# Designing a minibinder against a Nocardiopsis DNA polymerase III epsilon subunit-like protein

This site poses a problem of mixed chemistry. Nonpolar side chains lie beside loops whose backbone is open to hydrogen bonding, so a binder has to cover greasy surface without stranding polar groups away from water. The target is a DNA polymerase III epsilon subunit-like protein from an unclassified Nocardiopsis, and the binder has 94 residues. All structures and binding effects here are computed, not measured, and may be mistaken.

Target sequence: MHAPLCLDEPVVFVDAEFTTLDERYRRPWEIAVIRYADGRVTEHTWMIRDIDLTGAAPEALAVGGFGHRYLTAPGPGTEVVSEAEAALAVAELTQGARWVGVVPDADSSTVTAMLRRHGLTPGWHYQLIDAAIYAAGSLGMVPPPSSWQVSAKFGIPAEDRTLHHALEDARWARDLFFAALDHTGP

Starting binder: DYFEAFDEVIAQVDDPTRQRIFQAIIGQVKDPEPWESLDEQGGFGELLERILEVLRDPSLDDIELVDALADVLAEYDVKIPEEAIEIFKAALSQ

Predicted structure:
Amino acid sequence: MHAPLCLDEPVVFVDAEFTTLDERYRRPWEIAVIRYADGRVTEHTWMIRDIDLTGAAPEALAVGGFGHRYLTAPGPGTEVVSEAEAALAVAELTQGARWVGVVPDADSSTVTAMLRRHGLTPGWHYQLIDAAIYAAGSLGMVPPPSSWQVSAKFGIPAEDRTLHHALEDARWARDLFFAALDHTGP
Amino acid sequence: DYFEAFDEVIAQVDDPTRQRIFQAIIGQVKDPEPWESLDEQGGFGELLERILEVLRDPSLDDIELVDALADVLAEYDVKIPEEAIEIFKAALSQ
């Protein structure tokens, strides 16, 4: 259990697995949100039942293990829902929150597009927090090295994790962010 | 409504991978009209029985299952995008 954050607003750690990296067609087929608010922590994972596979890239799907994860029974805690249902849940969970991730631009832009497809407006703080860049800064690493190198420096080697599972990637960003916060404390 | 009927079919299959393959395929039918049309014609129950026969056929591997399910759906005028079928089969071969 991580120590409570000192921030006054909610914090979310968000990661998604994509059908492709091409923004024209990119859709999330798995989404995870870890929410810290009011001294409480919740974790959420969805697989998108009605995923739009137009323009999907086999190599992007392979990275996230689509064949053996989407096409097998989901693990405990994963909900199989429509994109509309996921969009509503994600919009609610991220409303007013600080968004943290590793290279959060791709996830935030994909979720933004998803919300807008369903008539929803992103409600999270416009300043995205990159956990790896923040952590690199806490160690005075200039220029910041890769997220994997920064993670290893904090004793959280990325190769020891089940990466490209949305919840595990969100947990990795969380662990890195908290490690950086602990490092910068007096 | 129709997803409840699909869930009842799924509950009769002991193979979680086959259950998910079926769910993924029917998830590609985003508009309820094909199901409504078939139901009005009295063919929905027969479709479910045909699907269950395919899901229980031990001679089919996972890739063959995708093709067989798509073929059954096509017989009842429910078309799954060919691109999605190809993607599912490619993903299962990795």

Binder helix 6 sets Ile87, Phe88, Ala91 and Leu92 against a patch formed by the target's Leu53, Phe66 and Leu71, while binder helix 2 and Phe3 reach the surroundings. The starting design is the initial running best.

## Helix 6 and the nonpolar patch

The first candidate carries I87V+L92V, and its predicted standing is far below the running best. Binder Ile87 rests on target Leu53, and binder Leu92 on target Leu71. With the valines, no reliable bound arrangement emerges. Both edits remove a carbon, so the side chains may no longer reach the patch.

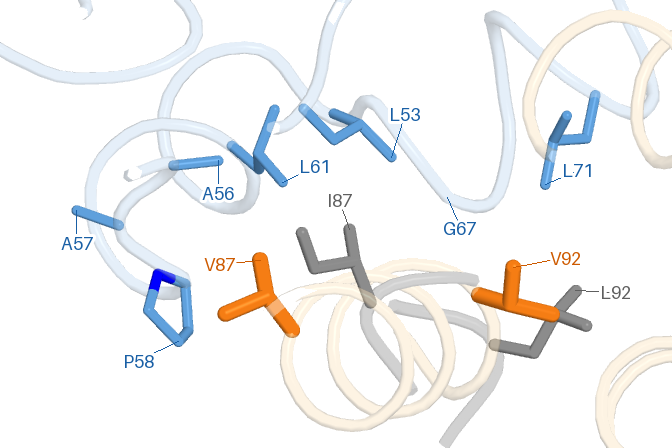
I87V+L92V near target Leu53 and Leu71, with old side chains gray, new ones orange and target residues blue. Throughout, dashed lines are the polar contacts of just the one model drawn; the description keeps to bonds found in a majority of the models.

Following Q28E+F88S, the target is expected to be bound far worse than by the running best. Binder Gln28 hydrogen-bonds to the backbone of target Ile51, and Phe88 spans all three patch residues. The model cannot place this candidate convincingly. Serine gives up the ring and glutamate cannot donate a hydrogen bond, so either could be responsible.

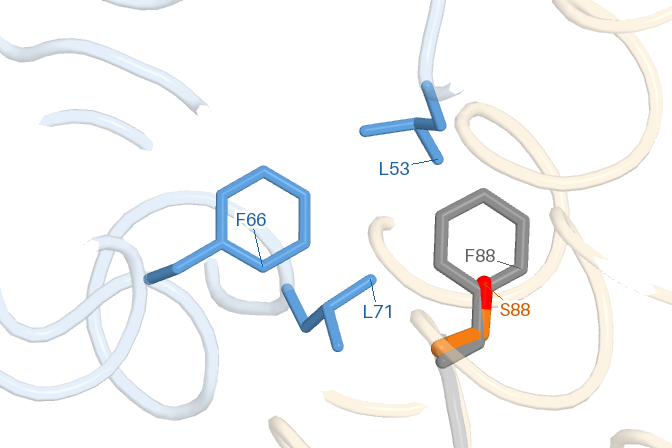
F88S laid onto the earlier pose, with target Leu53, Phe66 and Leu71.

I'd call I87M+F88K a heavy loser for predicted binding. Both original side chains touch target Leu53, and the new pair yields no trustworthy complex. Lysine would bring a charge into the nonpolar patch, a likely cost, though methionine's share is unresolved.

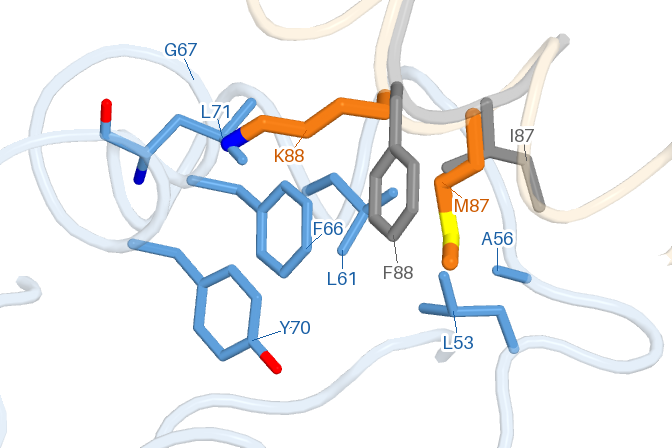
I87M+F88K laid onto the earlier pose, with target Leu53, Phe66 and Leu71.

## The target's Tyr70 and neighboring loops

Relative to the running best, A24K+E83M probably binds far worse, by the model's estimate. Binder Ala24 only grazes target Tyr70 and Leu71, while Glu83 lies against target Thr54 and hydrogen-bonds to the Gly55 backbone. The candidate's placement is uncertain. Methionine cannot replace that bond well, and lysine may crowd its site.

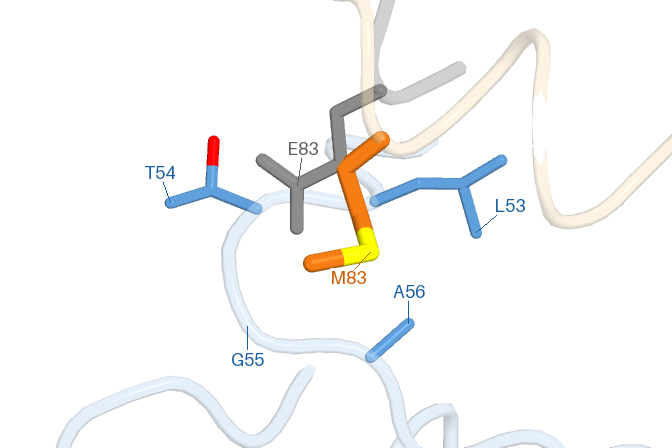
E83M beside target Leu53, Thr54 and Gly55.

With T17N+A24L, the candidate is predicted to underperform the running best. Binder Leu24 now packs against target Tyr70, but Asn17 loses the light touch that threonine has on target Leu71 and Thr72. These contacts do not clearly explain the decline.

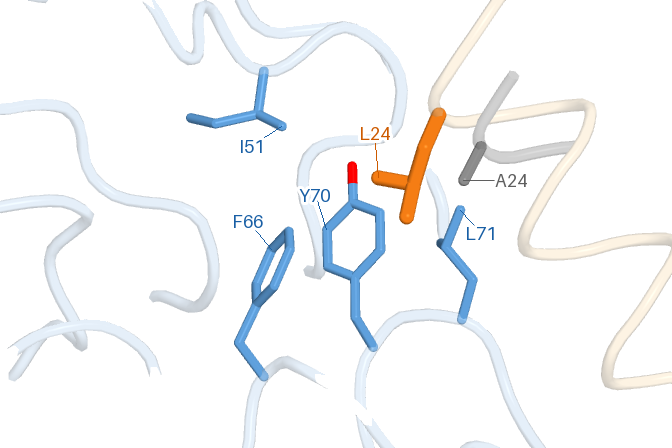
A24L beside target Tyr70 and Leu71.

After A24Q+A91L, modelled binding is weaker than the running best's. Binder Gln24 contacts target Tyr70 and hydrogen-bonds to its backbone, and Leu91 adds target Pro58 and Leu61 to alanine's contact with Phe66. However, the binder shifts. Its Arg20 trades target Leu71 and Pro74 for Gly67 and His68, and its Phe88 leaves target Phe66. The local gains apparently cost a better overall fit.

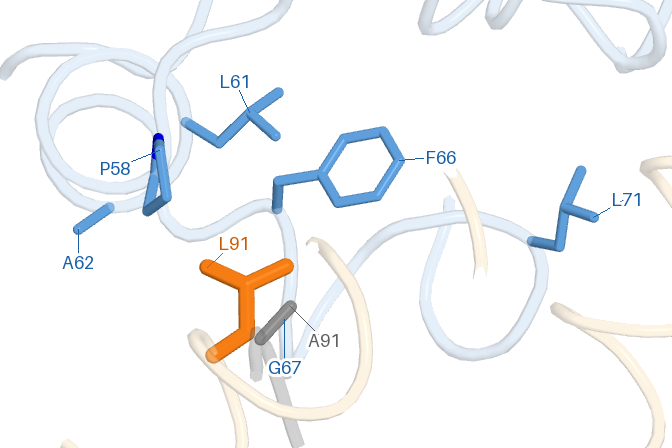
A91L among target Pro58, Leu61 and Phe66.

On predicted binding, I'd count R20P+I87E a clear loser by a wide margin. Binder Arg20 lies along target Leu71, Thr72 and Pro74, and Ile87 covers target Leu53. No dependable pose remains. Proline may distort helix 2, while glutamate would put a charge against leucine.

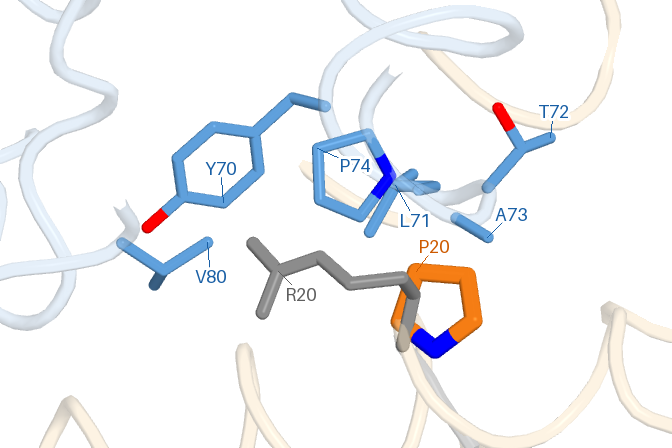
R20P laid onto the earlier pose, with target Leu71, Thr72 and Pro74.

Compared with the running best, A24I+E83D probably binds worse in the prediction. Binder Ile24 reaches target Tyr70, but Asp83, a carbon shorter than glutamate, loses target Thr54 and Gly55. Other contacts rearrange: binder Gln28 gains a bond to the target's Leu53 backbone, while binder Arg20 leaves target Thr72 and Pro74 for Tyr70. Keeping the charge at 83 may be insufficient without the reach.

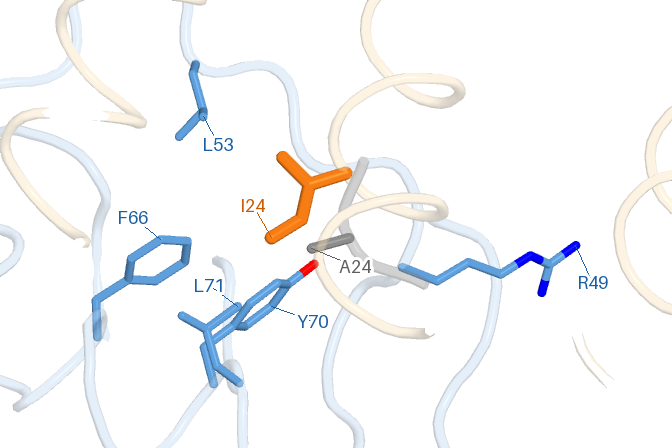
A24I beside target Tyr70 and Leu71.

The pair I87M+Q94N has a computed standing below the running best. Binder Met87 settles on target Ala56 and Pro58 instead of Leu53, and Asn94 loses glutamine's faint contact with target Pro58 and Ala62. Uncovering Leu53 seems the likelier cost. Because methionine permits a pose here, the earlier I87M+F88K result probably owes much to lysine.

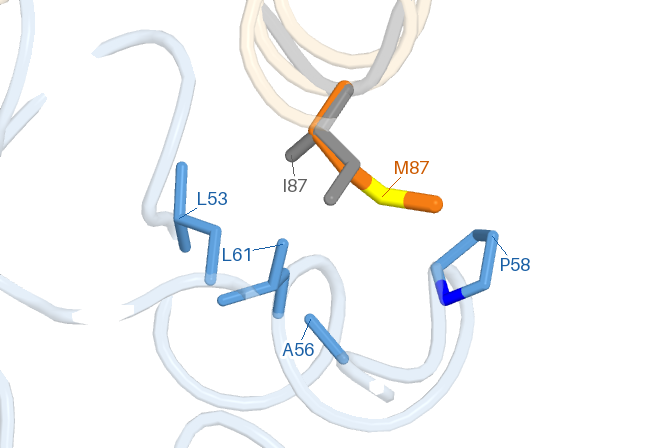
I87M among target Leu53, Ala56 and Pro58.

## Helix 2 and the target's Ile51 and Leu71

Following R20V+I21V, the target should be bound far worse than by the running best, according to the model. Binder Arg20 and, marginally, Ile21 both meet target Leu71, and the candidate finds no credible position. Valine is a modest helix former and offers no side-chain hydrogen bond, either of which could matter.

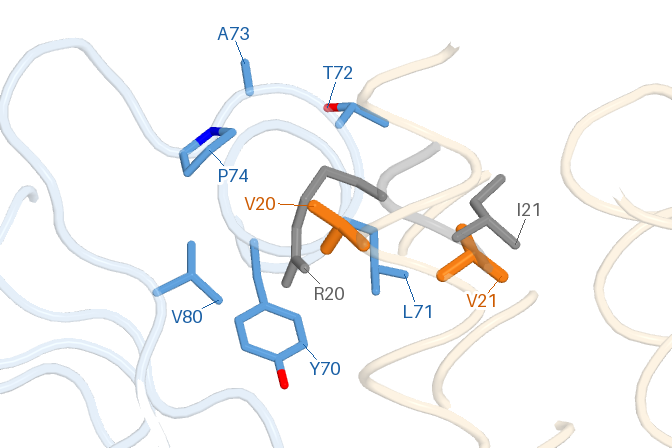
R20V+I21V near target Leu71, Thr72 and Pro74.

I'd call Q28Y+F88H a major loser for modelled binding. With no reliable complex, neither binder Gln28's bond to target Ile51 nor Phe88's coverage of the patch has a visible replacement. Histidine keeps a ring at 88 but is smaller and more polar, and tyrosine may be too bulky at 28.

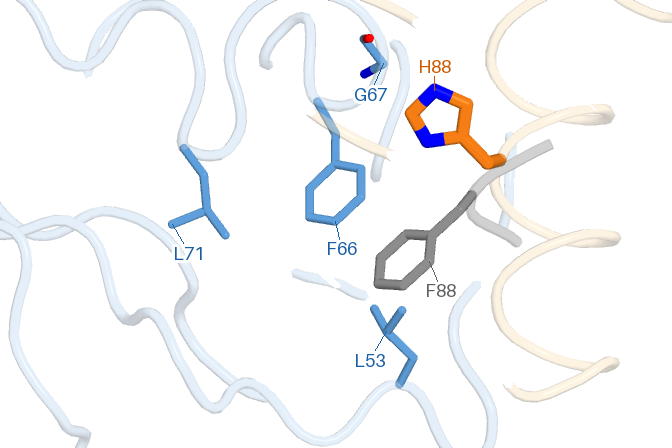
F88H facing target Leu53, Phe66 and Leu71.

Relative to the running best, F3I+Q28H is predicted to bind far worse. Binder Phe3 lies on target Arg49, where an aromatic face can suit the flat, charged guanidinium group. Isoleucine lacks that face, and histidine may miss Gln28's geometry against target Ile51. The candidate has no convincing placement to distinguish these explanations.

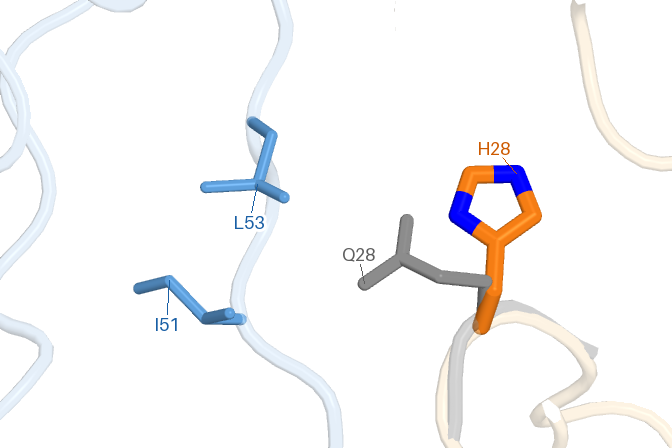
Q28H laid onto the earlier pose, with target Ile51 and Leu53.

## Around the target's Phe66 and Thr72

The set P58D+A91L underperforms the running best in the calculation. The binder's own position 58 makes no lasting target contact as proline or aspartate. Binder Leu91 keeps target Phe66 and adds Gly67. The contacts leave the loss unexplained, although both candidates with Leu91 fall short.

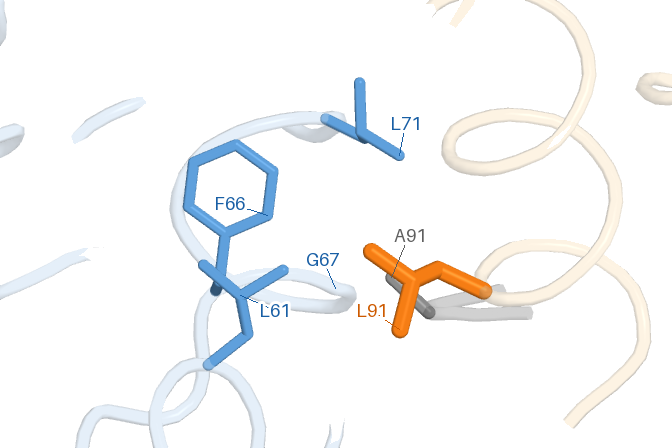
A91L beside target Phe66 and Gly67.

With R20E+A24D, the target is expected to be held far more weakly than by the running best. Two acids replace binder Arg20 and Ala24, which both face target Leu71, and no dependable pose results. Shielding carboxylates from water near leucine is plausibly costly, and the two may repel each other on successive helical turns.

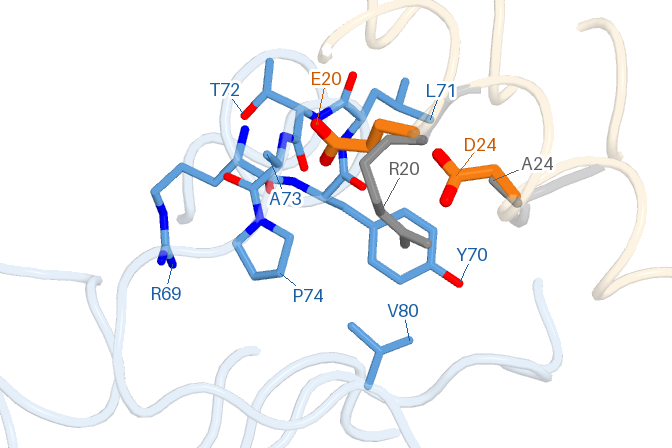
R20E+A24D laid onto the earlier pose, with target Tyr70, Leu71 and Thr72.

I'd call F3W+R20S a winner for predicted binding, and it becomes the running best. Binder Trp3 keeps the contact with target Arg49 using a larger ring. Ser20 gives up target Pro74, retains Leu71 and Thr72, and hydrogen-bonds to the Thr72 backbone, while binder Pro16 gains target Ala73. Serine may supply a close-range donor that the proline, valine and glutamate side chains cannot, although tryptophan could equally account for the gain.

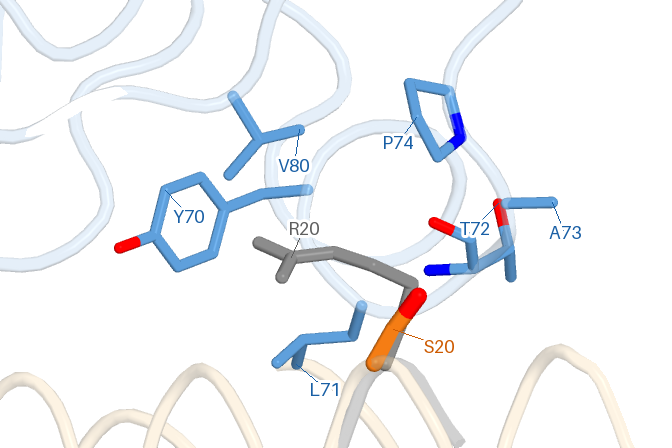
R20S beside target Leu71, Thr72 and Pro74.

Relative to this new running best, Q23R+A91Q probably binds far better, as modelled, and is carried forward. Binder Arg23 touches target Val80, as glutamine does. Ala91 by now only skims target Phe66, Gly67 and Leu71, whereas Gln91 packs against Leu61 and Phe66 and hydrogen-bonds to the target's Pro58 backbone. Binder Thr17 also gains packing and a backbone-to-backbone bond with target Thr72, while the Pro16 contact disappears. Glutamine's polar tip may provide what leucine lacks at 91, but neither edit is tested alone.

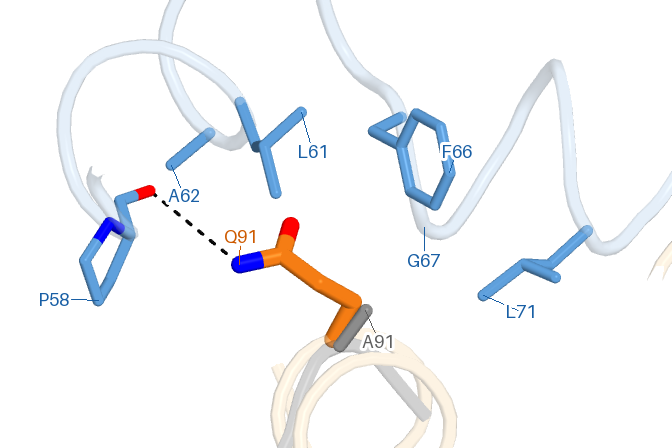
A91Q among target Pro58, Leu61 and Phe66.

## What the target wants from a binder

The best design overall carries F3W+R20S+Q23R+A91Q. It is predicted to bind far better than the start, with a confidently modelled interface.

Final binder: DYWEAFDEVIAQVDDPTRQSIFRAIIGQVKDPEPWESLDEQGGFGELLERILEVLRDPSLDDIELVDALADVLAEYDVKIPEEAIEIFKAQLSQ

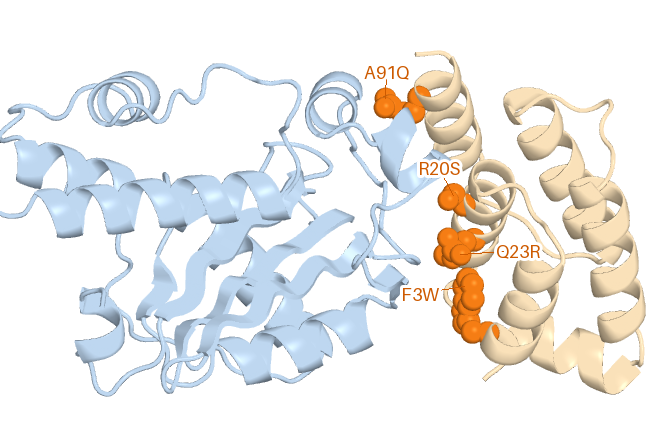
The final complex, with the target pale blue, the binder pale orange and changed side chains as orange spheres.

Since every edit comes paired, these preferences are inferences. The predictions favor a nonpolar center of binder Ile87, Phe88 and Leu92 over target Leu53, Phe66 and Leu71. Around it, they favor hydrogen bonds to the target's backbone: binder Thr17 and Ser20 to Thr72, Gln28 to Ile51, Glu83 to Gly55, and Gln91 to Pro58. They also favor an aromatic binder residue 3 against target Arg49 and a small Ala24 against target Tyr70, and they accommodate binder Arg23 on target Val80.

The predictions disfavor shrinking or charging the nonpolar center, enlarging binder position 24, replacing Gln28 or Glu83, and placing proline, valine or glutamate at 20. Extra packing alone, as with leucine at 24 or 91, is no assurance of better predicted binding.